Target, an AMP-dependent synthetase/ligase domain-containing protein from Xanthomonas: MSARFGQLLAEPHGHALRVLSATGNLHAQTLADAVARLAACLQTAGLTRVASRLDNGAGWLILDLALRLIDAVHVPLPTFFSDRQVLHALTSSGAQCVVTDAAAAAPPGTSGPLPALQQDALRCWRVAAIVE

Starting binder, a nanobody: QVQLQESGGGLVQAGGSLRLSCAASGTTSNIIAMGWYRQAPGKEREFVAAIISGYNTLYADSVKGRFTISRDNAKNTVYLQMNSLKPEDTAVYYCAVRRLDVGEARIEPYWGQGTQVTVSS

Here is the predicted structure of the unmutated complex.
Amino acid sequence: MSARFGQLLAEPHGHALRVLSATGNLHAQTLADAVARLAACLQTAGLTRVASRLDNGAGWLILDLALRLIDAVHVPLPTFFSDRQVLHALTSSGAQCVVTDAAAAAPPGTSGPLPALQQDALRCWRVAAIVE
Amino acid sequence: QVQLQESGGGLVQAGGSLRLSCAASGTTSNIIAMGWYRQAPGKEREFVAAIISGYNTLYADSVKGRFTISRDNAKNTVYLQMNSLKPEDTAVYYCAVRRLDVGEARIEPYWGQGTQVTVSS
């Protein structure tokens, strides 16, 4: 039995990781490696407050676990937020970057991608300096 | 459950060296980070060094260049070589291990009992 990594992590009706039992150790090791790689990148970049604009799925889970691994704050943004709501949330939270799917447009209030964090179809966008 | 056995602490003069060890046993699958924190009297526990997944290392700025973290994967053991020790390095050093619980989709933290490091001037 073989299943694509992304489909297992994105299973819509349960914990994505429950499906790993048939291929268990391989998929668990792949998730652990993805979490470790992202955590190392975040920590090396000095990121401690990271927002996400992601649907629930593998990318969101990997990011959440990576942030927990390094004791960083996760600021999840609902994908239905307007640009105004996003800007307010970024300002009030002090988020340093916003993580999106790689195909997503740059979120409002960001100045460009952080190349060191691009992996596994995710992109991180530096929050522009919020100068008052 | 993960059990941690620390060793290597003690008293040393400034400029000296110590090597800390921490061996993990029990449920050691999916240990994705091993490292060290320290706590001086009256202060919060602070990060010292970590190895993530056995290939990335990170150090607190205060110890870069003086401390080296390494891991023996076969023994599930992490080491902290501490050189050029200063009185401000005096603290209880805690081994920290973080395991990914795949079934619960969460990070499980495990802590050692702590080992005292005292650096006299």

The site is a largely nonpolar helical surface of the target, spanning Leu31 to Thr44 and Leu61 to Ile70, with Asp71 in an adjoining loop. Numbering is sequential along each chain, not by an antibody scheme. All structures and binding effects here are computed, not measured. Each step alters the reference, the best binder so far.

## Step 1: position 56

Suppose Asn56Ser were present. Would the nanobody become a poorer binder?

Prediction: No, a better one. Both side chains rest against the target's Ala40 from CDR2, so the contacts leave the gain unexplained. Ser56 enters the reference.

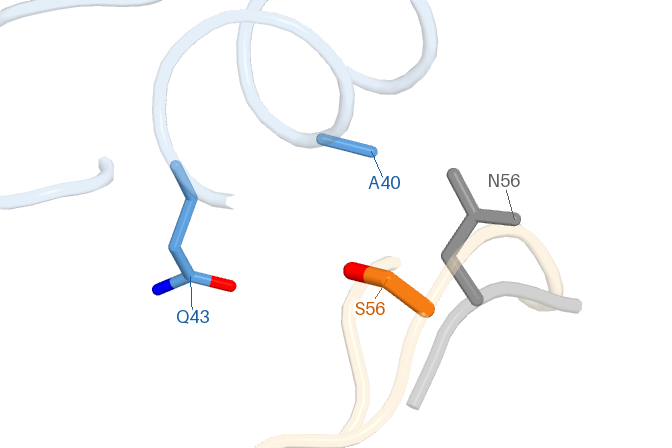
Asn56Ser near the target's Ala40 and Gln43, with the old side chain gray, the new one orange and target residues blue. The close-ups each come from a single predicted structure, whose polar contacts are dashed; the discussion ignores those that don't recur across predictions.

## Step 2: position 98

Could Arg98Leu give the binder a tighter hold on the target?

Prediction: No, a far looser hold. In CDR3, Arg98 lies against the target's Leu69, hydrogen-bonds to its backbone and forms a salt bridge with Asp71. Leucine's side chain can make neither polar link, which may be why the variant cannot be placed reliably. Arg98 stays.

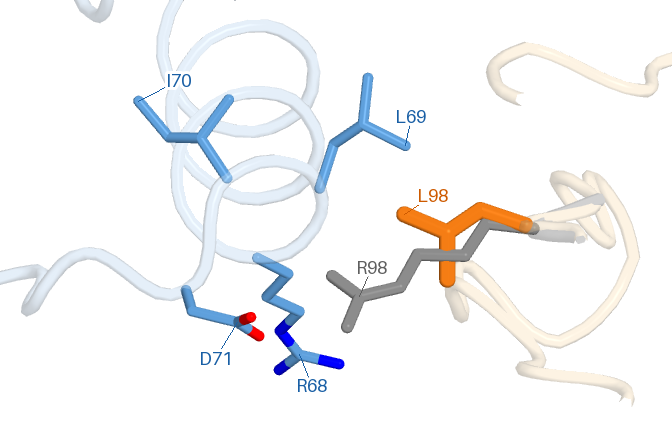
Arg98Leu, overlaid on the reference pose, near the target's Leu69 and Asp71.

## Step 3: positions 30 and 102

Does Asn30Trp+Val102Phe weaken or strengthen the association?

Prediction: It weakens it greatly. Asn30 in CDR1 touches the target's Ala28 and Ala32, while Val102 in CDR3 touches its Ala28 and Leu31. The variant finds no convincing pose. Aromatic bulk may crowd this edge, though neither substitution can be blamed individually. Both are dropped.

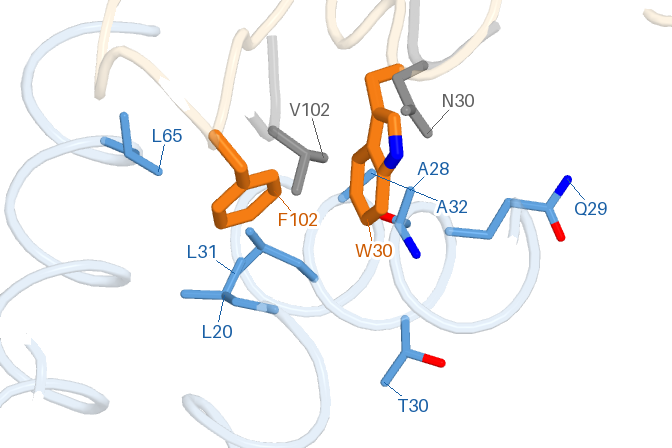
Asn30Trp+Val102Phe, overlaid on the reference pose, near the target's Ala28, Leu31 and Ala32.

## Step 4: position 58

With Leu58Asn, would the binder be a poorer one?

Prediction: No, a better one. Leu58 in CDR2 only leans on the target's Gln43. Asparagine keeps that contact and adds a hydrogen bond, suggesting that a polar partner suits this amide. The binder's Ile52 also gains contact with the target's Ala40. Asn58 is kept.

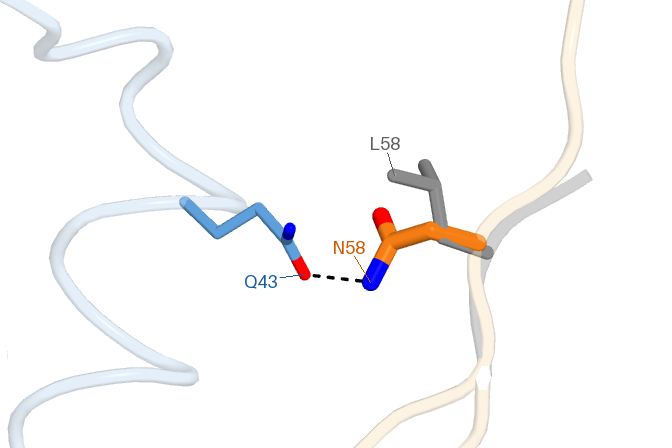
Leu58Asn beside the target's Gln43.

## Step 5: position 98

Could Arg98Thr tighten the binder's hold?

Prediction: No, it loosens it greatly. Threonine still touches the target's Leu69 but is probably too short for the backbone hydrogen bond, and the salt bridge to Asp71 goes too. The binder's Ile52 and Ile107 lose the target's Ala40 and Leu69, respectively. Arg98 remains.

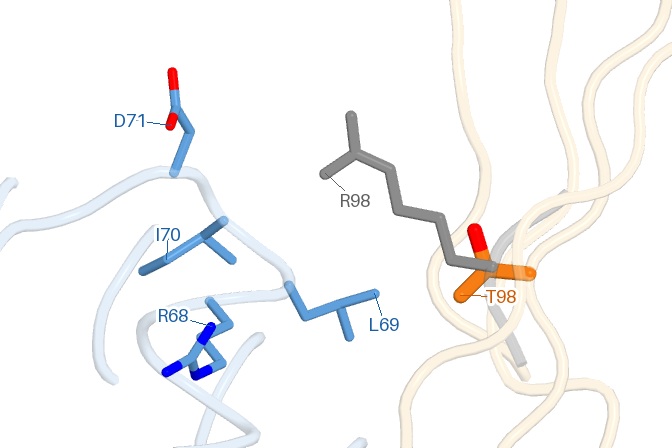
Arg98Thr near the target's Leu69 and Asp71.

## Step 6: position 30

Does Asn30Pro weaken or strengthen the association?

Prediction: It does neither. Asn30 here touches only the target's Ala32, and proline adds Ala28 and Gln29. The binder's Val102 gains the target's Leu20, but Ile52 loses target Ala40 and Leu100 loses target Leu65. These changes may cancel, and the reference stands.

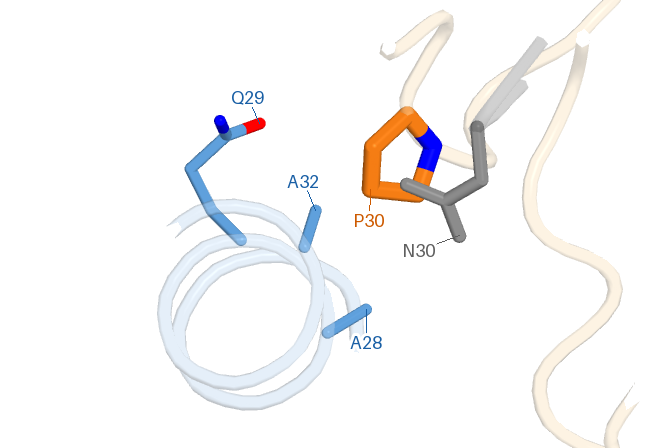
Asn30Pro beside the target's Ala28, Gln29 and Ala32.

## Step 7: position 32

Suppose the binder carried Ile32Phe. Would it bind more poorly?

Prediction: Yes, far more poorly. Ile32 in CDR1 nestles among the target's Ala32, Val35 and Leu69. With phenylalanine no dependable pose emerges, plausibly because the rigid ring is too large for that space. The substitution is discarded.

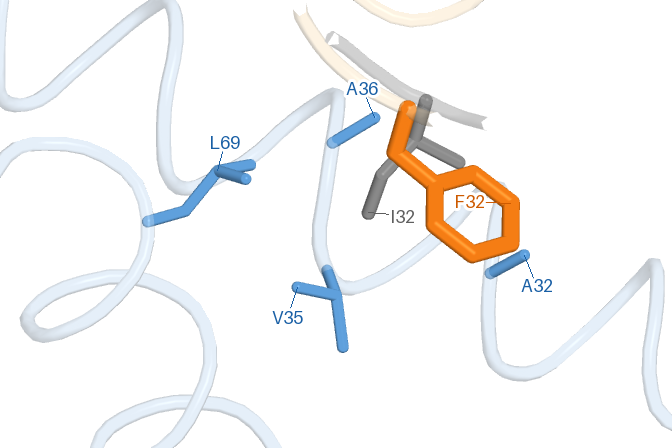
Ile32Phe, overlaid on the reference pose, near the target's Ala32, Val35 and Leu69.

## Step 8: position 33

Could Ala33Arg give the binder a tighter hold?

Prediction: Yes, a tighter hold. Ala33 in CDR1 touches only the target's Leu69. Arginine also reaches Ile70, hydrogen-bonds to the Leu69 backbone and forms a salt bridge with Asp71, so its length and charge may both help.

Elsewhere, the binder's Ile32 gains target Ala36 and Ala105 gains target Leu61, while Arg98 gives up its backbone hydrogen bond and Tyr55 no longer packs against target Asp33. Arg33 joins the reference.

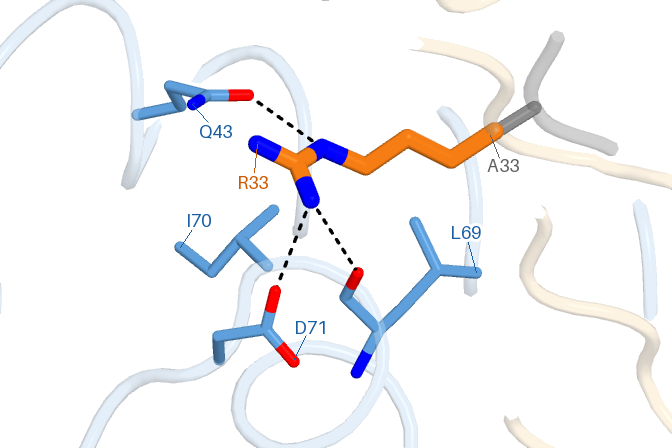
Ala33Arg near the target's Leu69, Ile70 and Asp71.

## Step 9: positions 32 and 33

Does Ile32Leu+Arg33Phe weaken or strengthen the association?

Prediction: It strengthens it. Ile32 touches the target's Ala36 and Leu69, whereas Leu32 meets Ala32, Val35 and Leu69. Phe33 retains only the Leu69 contact, giving up Ile70 and both of arginine's polar links. The binder's Tyr37 and Arg98 also lose their bonds to target Asp71.

In CDR2, Ile52 gains contact with the target's Gln43, Asn58 gains a hydrogen bond to it, and Tyr55 packs against target Asp33 again. A better nonpolar fit may outweigh the lost charge pairs, but the credit cannot be divided. Both substitutions carry forward.

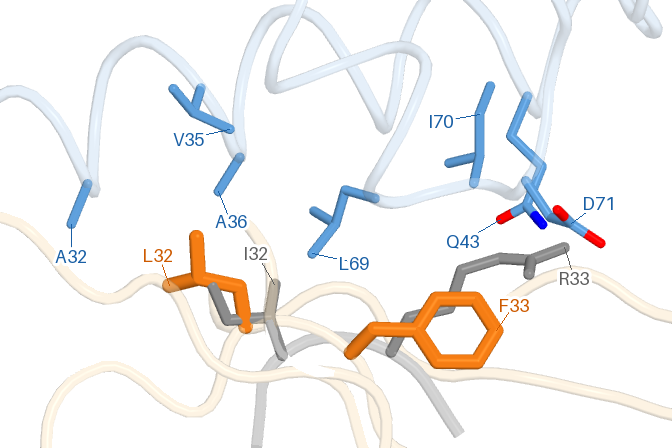
Ile32Leu+Arg33Phe near the target's Ala32, Val35, Leu69 and Asp71.

## Step 10: positions 52 and 53

Suppose Ile52Pro+Ser53Gly were present. Would this make a poorer binder?

Prediction: Yes, a poorer one. Ile52 spans the target's Ala36, Ala39, Ala40 and Gln43, while proline keeps only Gln43. Position 53 grazes target Ala36 either way. The binder's Tyr55 loses its hold on target Asp33, and Asn58 its hydrogen bond to target Gln43. The pair may reshape CDR2, and it is set aside.

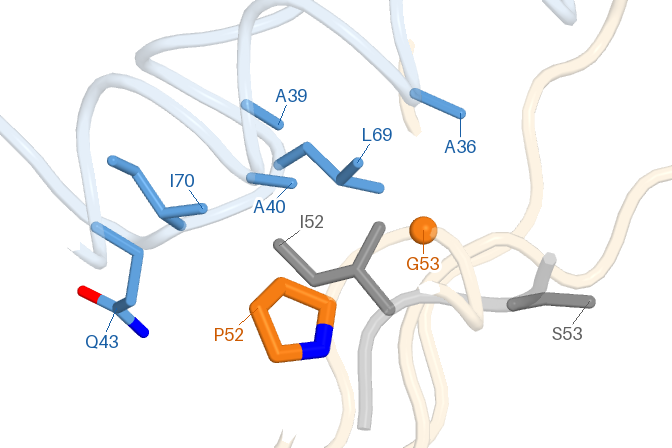
Ile52Pro+Ser53Gly near the target's Ala36, Ala39, Ala40 and Gln43.

## Step 11: positions 98 and 103

Could Arg98Gln+Gly103Ser tighten the hold?

Prediction: No, it loosens it. Like Arg98 in the current reference, glutamine touches the target's Leu69 and hydrogen-bonds to its backbone. Position 103 in CDR3 makes no lasting contact before or after. Apart from the binder's Ile52 losing target Gln43, the contacts offer little explanation. Neither substitution is kept.

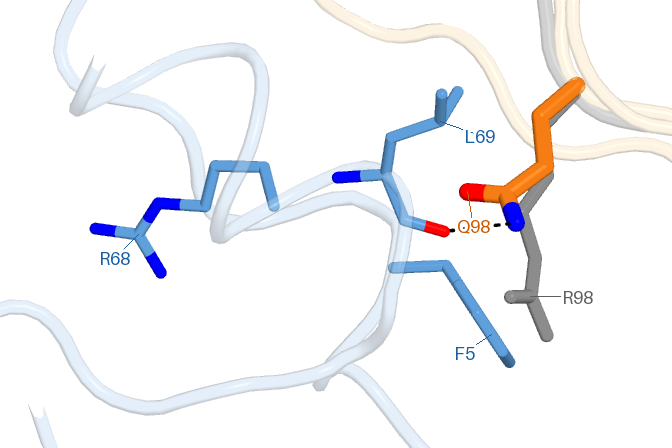
Arg98Gln near the target's Arg68 and Leu69, with the reference overlaid on the new pose.

## Step 12: position 55

Does Tyr55Gln weaken or strengthen the association?

Prediction: It does neither. Tyr55 hydrogen-bonds to the target's Asp33 and lies against Asp33, Ala36 and Arg37. Glutamine trades Asp33 for Ala40 and keeps the other two, so the hydrogen bond appears dispensable. The reference keeps Tyr55.

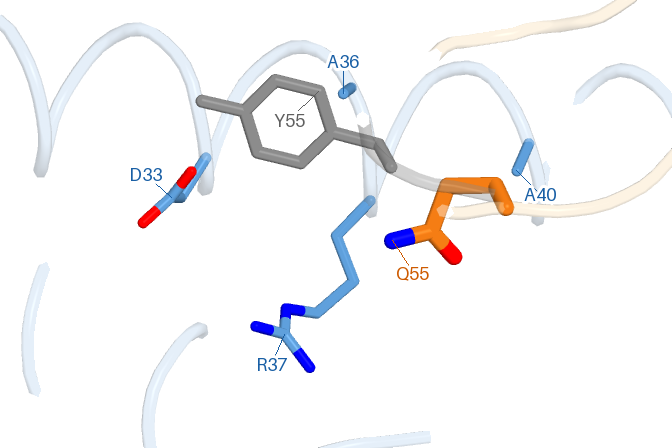
Tyr55Gln near the target's Asp33, Ala36, Arg37 and Ala40.

## Step 13: position 30

With Asn30Thr, would the binder be poorer?

Prediction: No, about as good as before. Asn30 now only brushes the target's Ala32, and threonine makes no persistent contact, so little seems to be at stake. Asn30 stays.

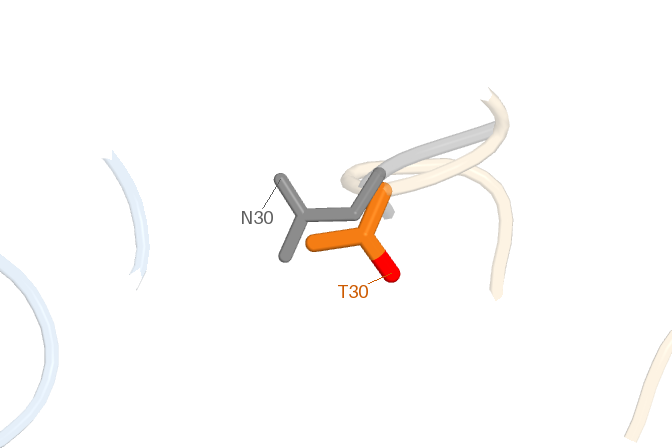
Asn30Thr, with the reference overlaid on the new pose and no target residue near enough to draw.

## Step 14: position 52

Could Ile52Asn give the binder a tighter hold?

Prediction: No, a much looser one. Asparagine hydrogen-bonds to the backbone of the target's Ala36 but loses isoleucine's packing against Ala36, Ala39, Ala40 and Gln43. This alanine-rich patch seems to need hydrophobic coverage, in keeping with step 10. Ile52 remains.

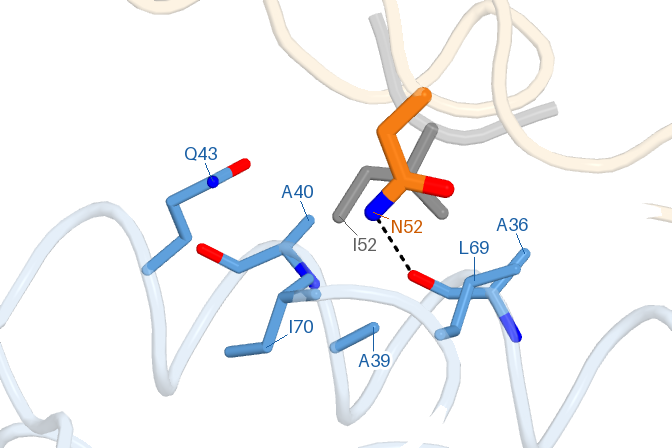
Ile52Asn near the target's Ala36, Ala39, Ala40 and Gln43.

## Step 15: position 107

Does Ile107Arg weaken or strengthen the association?

Prediction: It weakens it greatly. Ile107 in CDR3 sits against the target's Leu65, Arg68 and Leu69, and the variant has no trustworthy pose. A positive charge beside two leucines and another arginine is probably costly. Ile107 is retained.

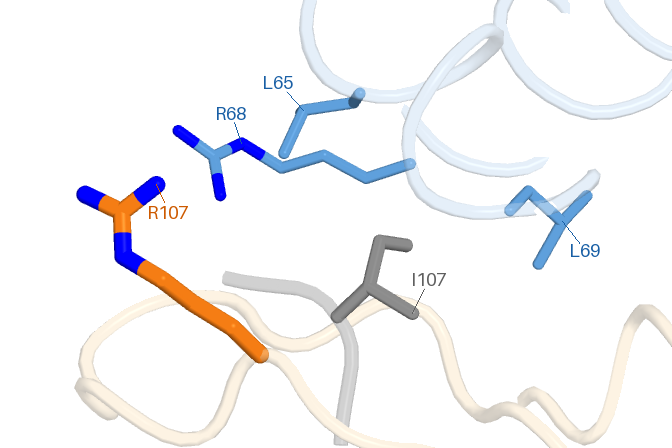
Ile107Arg, overlaid on the reference pose, near the target's Leu65, Arg68 and Leu69.

## Step 16: position 58

Suppose Asn58Ser were present. Would binding suffer?

Prediction: No, it stays about the same. Asn58 now hydrogen-bonds to the target's Gln43 and Thr44. Serine loses Thr44 but keeps the bond and packing with Gln43, apparently the more important partner. The reference is unchanged.

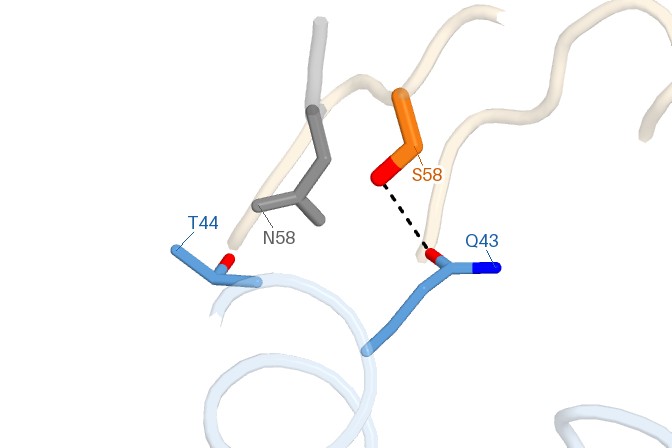
Asn58Ser beside the target's Gln43 and Thr44.

## Step 17: position 98

Could Arg98Met tighten the binder's hold?

Prediction: No, it loosens it. Methionine preserves contact with the target's Leu69 but loses the hydrogen bond to its backbone. That may contribute, although the variant in step 11 keeps the bond and also falls behind. Arg98 stays.

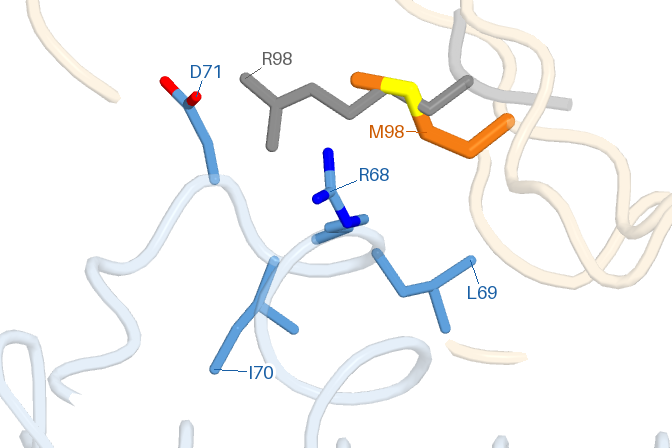
Arg98Met near the target's Arg68, Leu69 and Asp71.

## What the target wants

The best design is the one from step 9, carrying Ile32Leu+Ala33Phe+Asn56Ser+Leu58Asn relative to the start. It is predicted to bind far better, with a confidently modelled interface.

Final binder: QVQLQESGGGLVQAGGSLRLSCAASGTTSNILFMGWYRQAPGKEREFVAAIISGYSTNYADSVKGRFTISRDNAKNTVYLQMNSLKPEDTAVYYCAVRRLDVGEARIEPYWGQGTQVTVSS

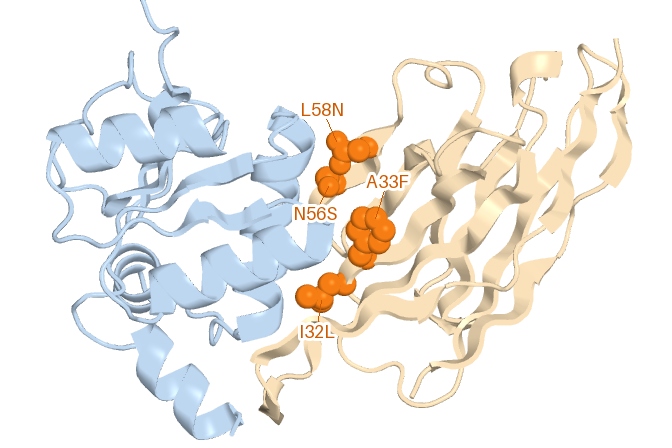
The final complex, with the target pale blue, the binder pale orange and the side chains that differ from the start as orange spheres.

The predictions favor a hydrophobic core around the target's Leu69, supplied by the binder's Leu32, Phe33 and Ile107. The binder's Leu100, never varied, extends it over the target's Leu31, Ala32 and Leu65, and Ile52 covers the target's alanine patch. At binder position 98 they favor arginine over every replacement tried, even once its salt bridge to target Asp71 is gone.

At the binder's rim, they favor serine at 56 and a small hydrogen-bonding side chain at 58, facing the target's Gln43. Position 55 accepts tyrosine or glutamine, and position 30 tolerates proline or threonine. They argue against phenylalanine at 32, asparagine at 52, arginine at 107, and the pairs Asn30Trp+Val102Phe and Ile52Pro+Ser53Gly.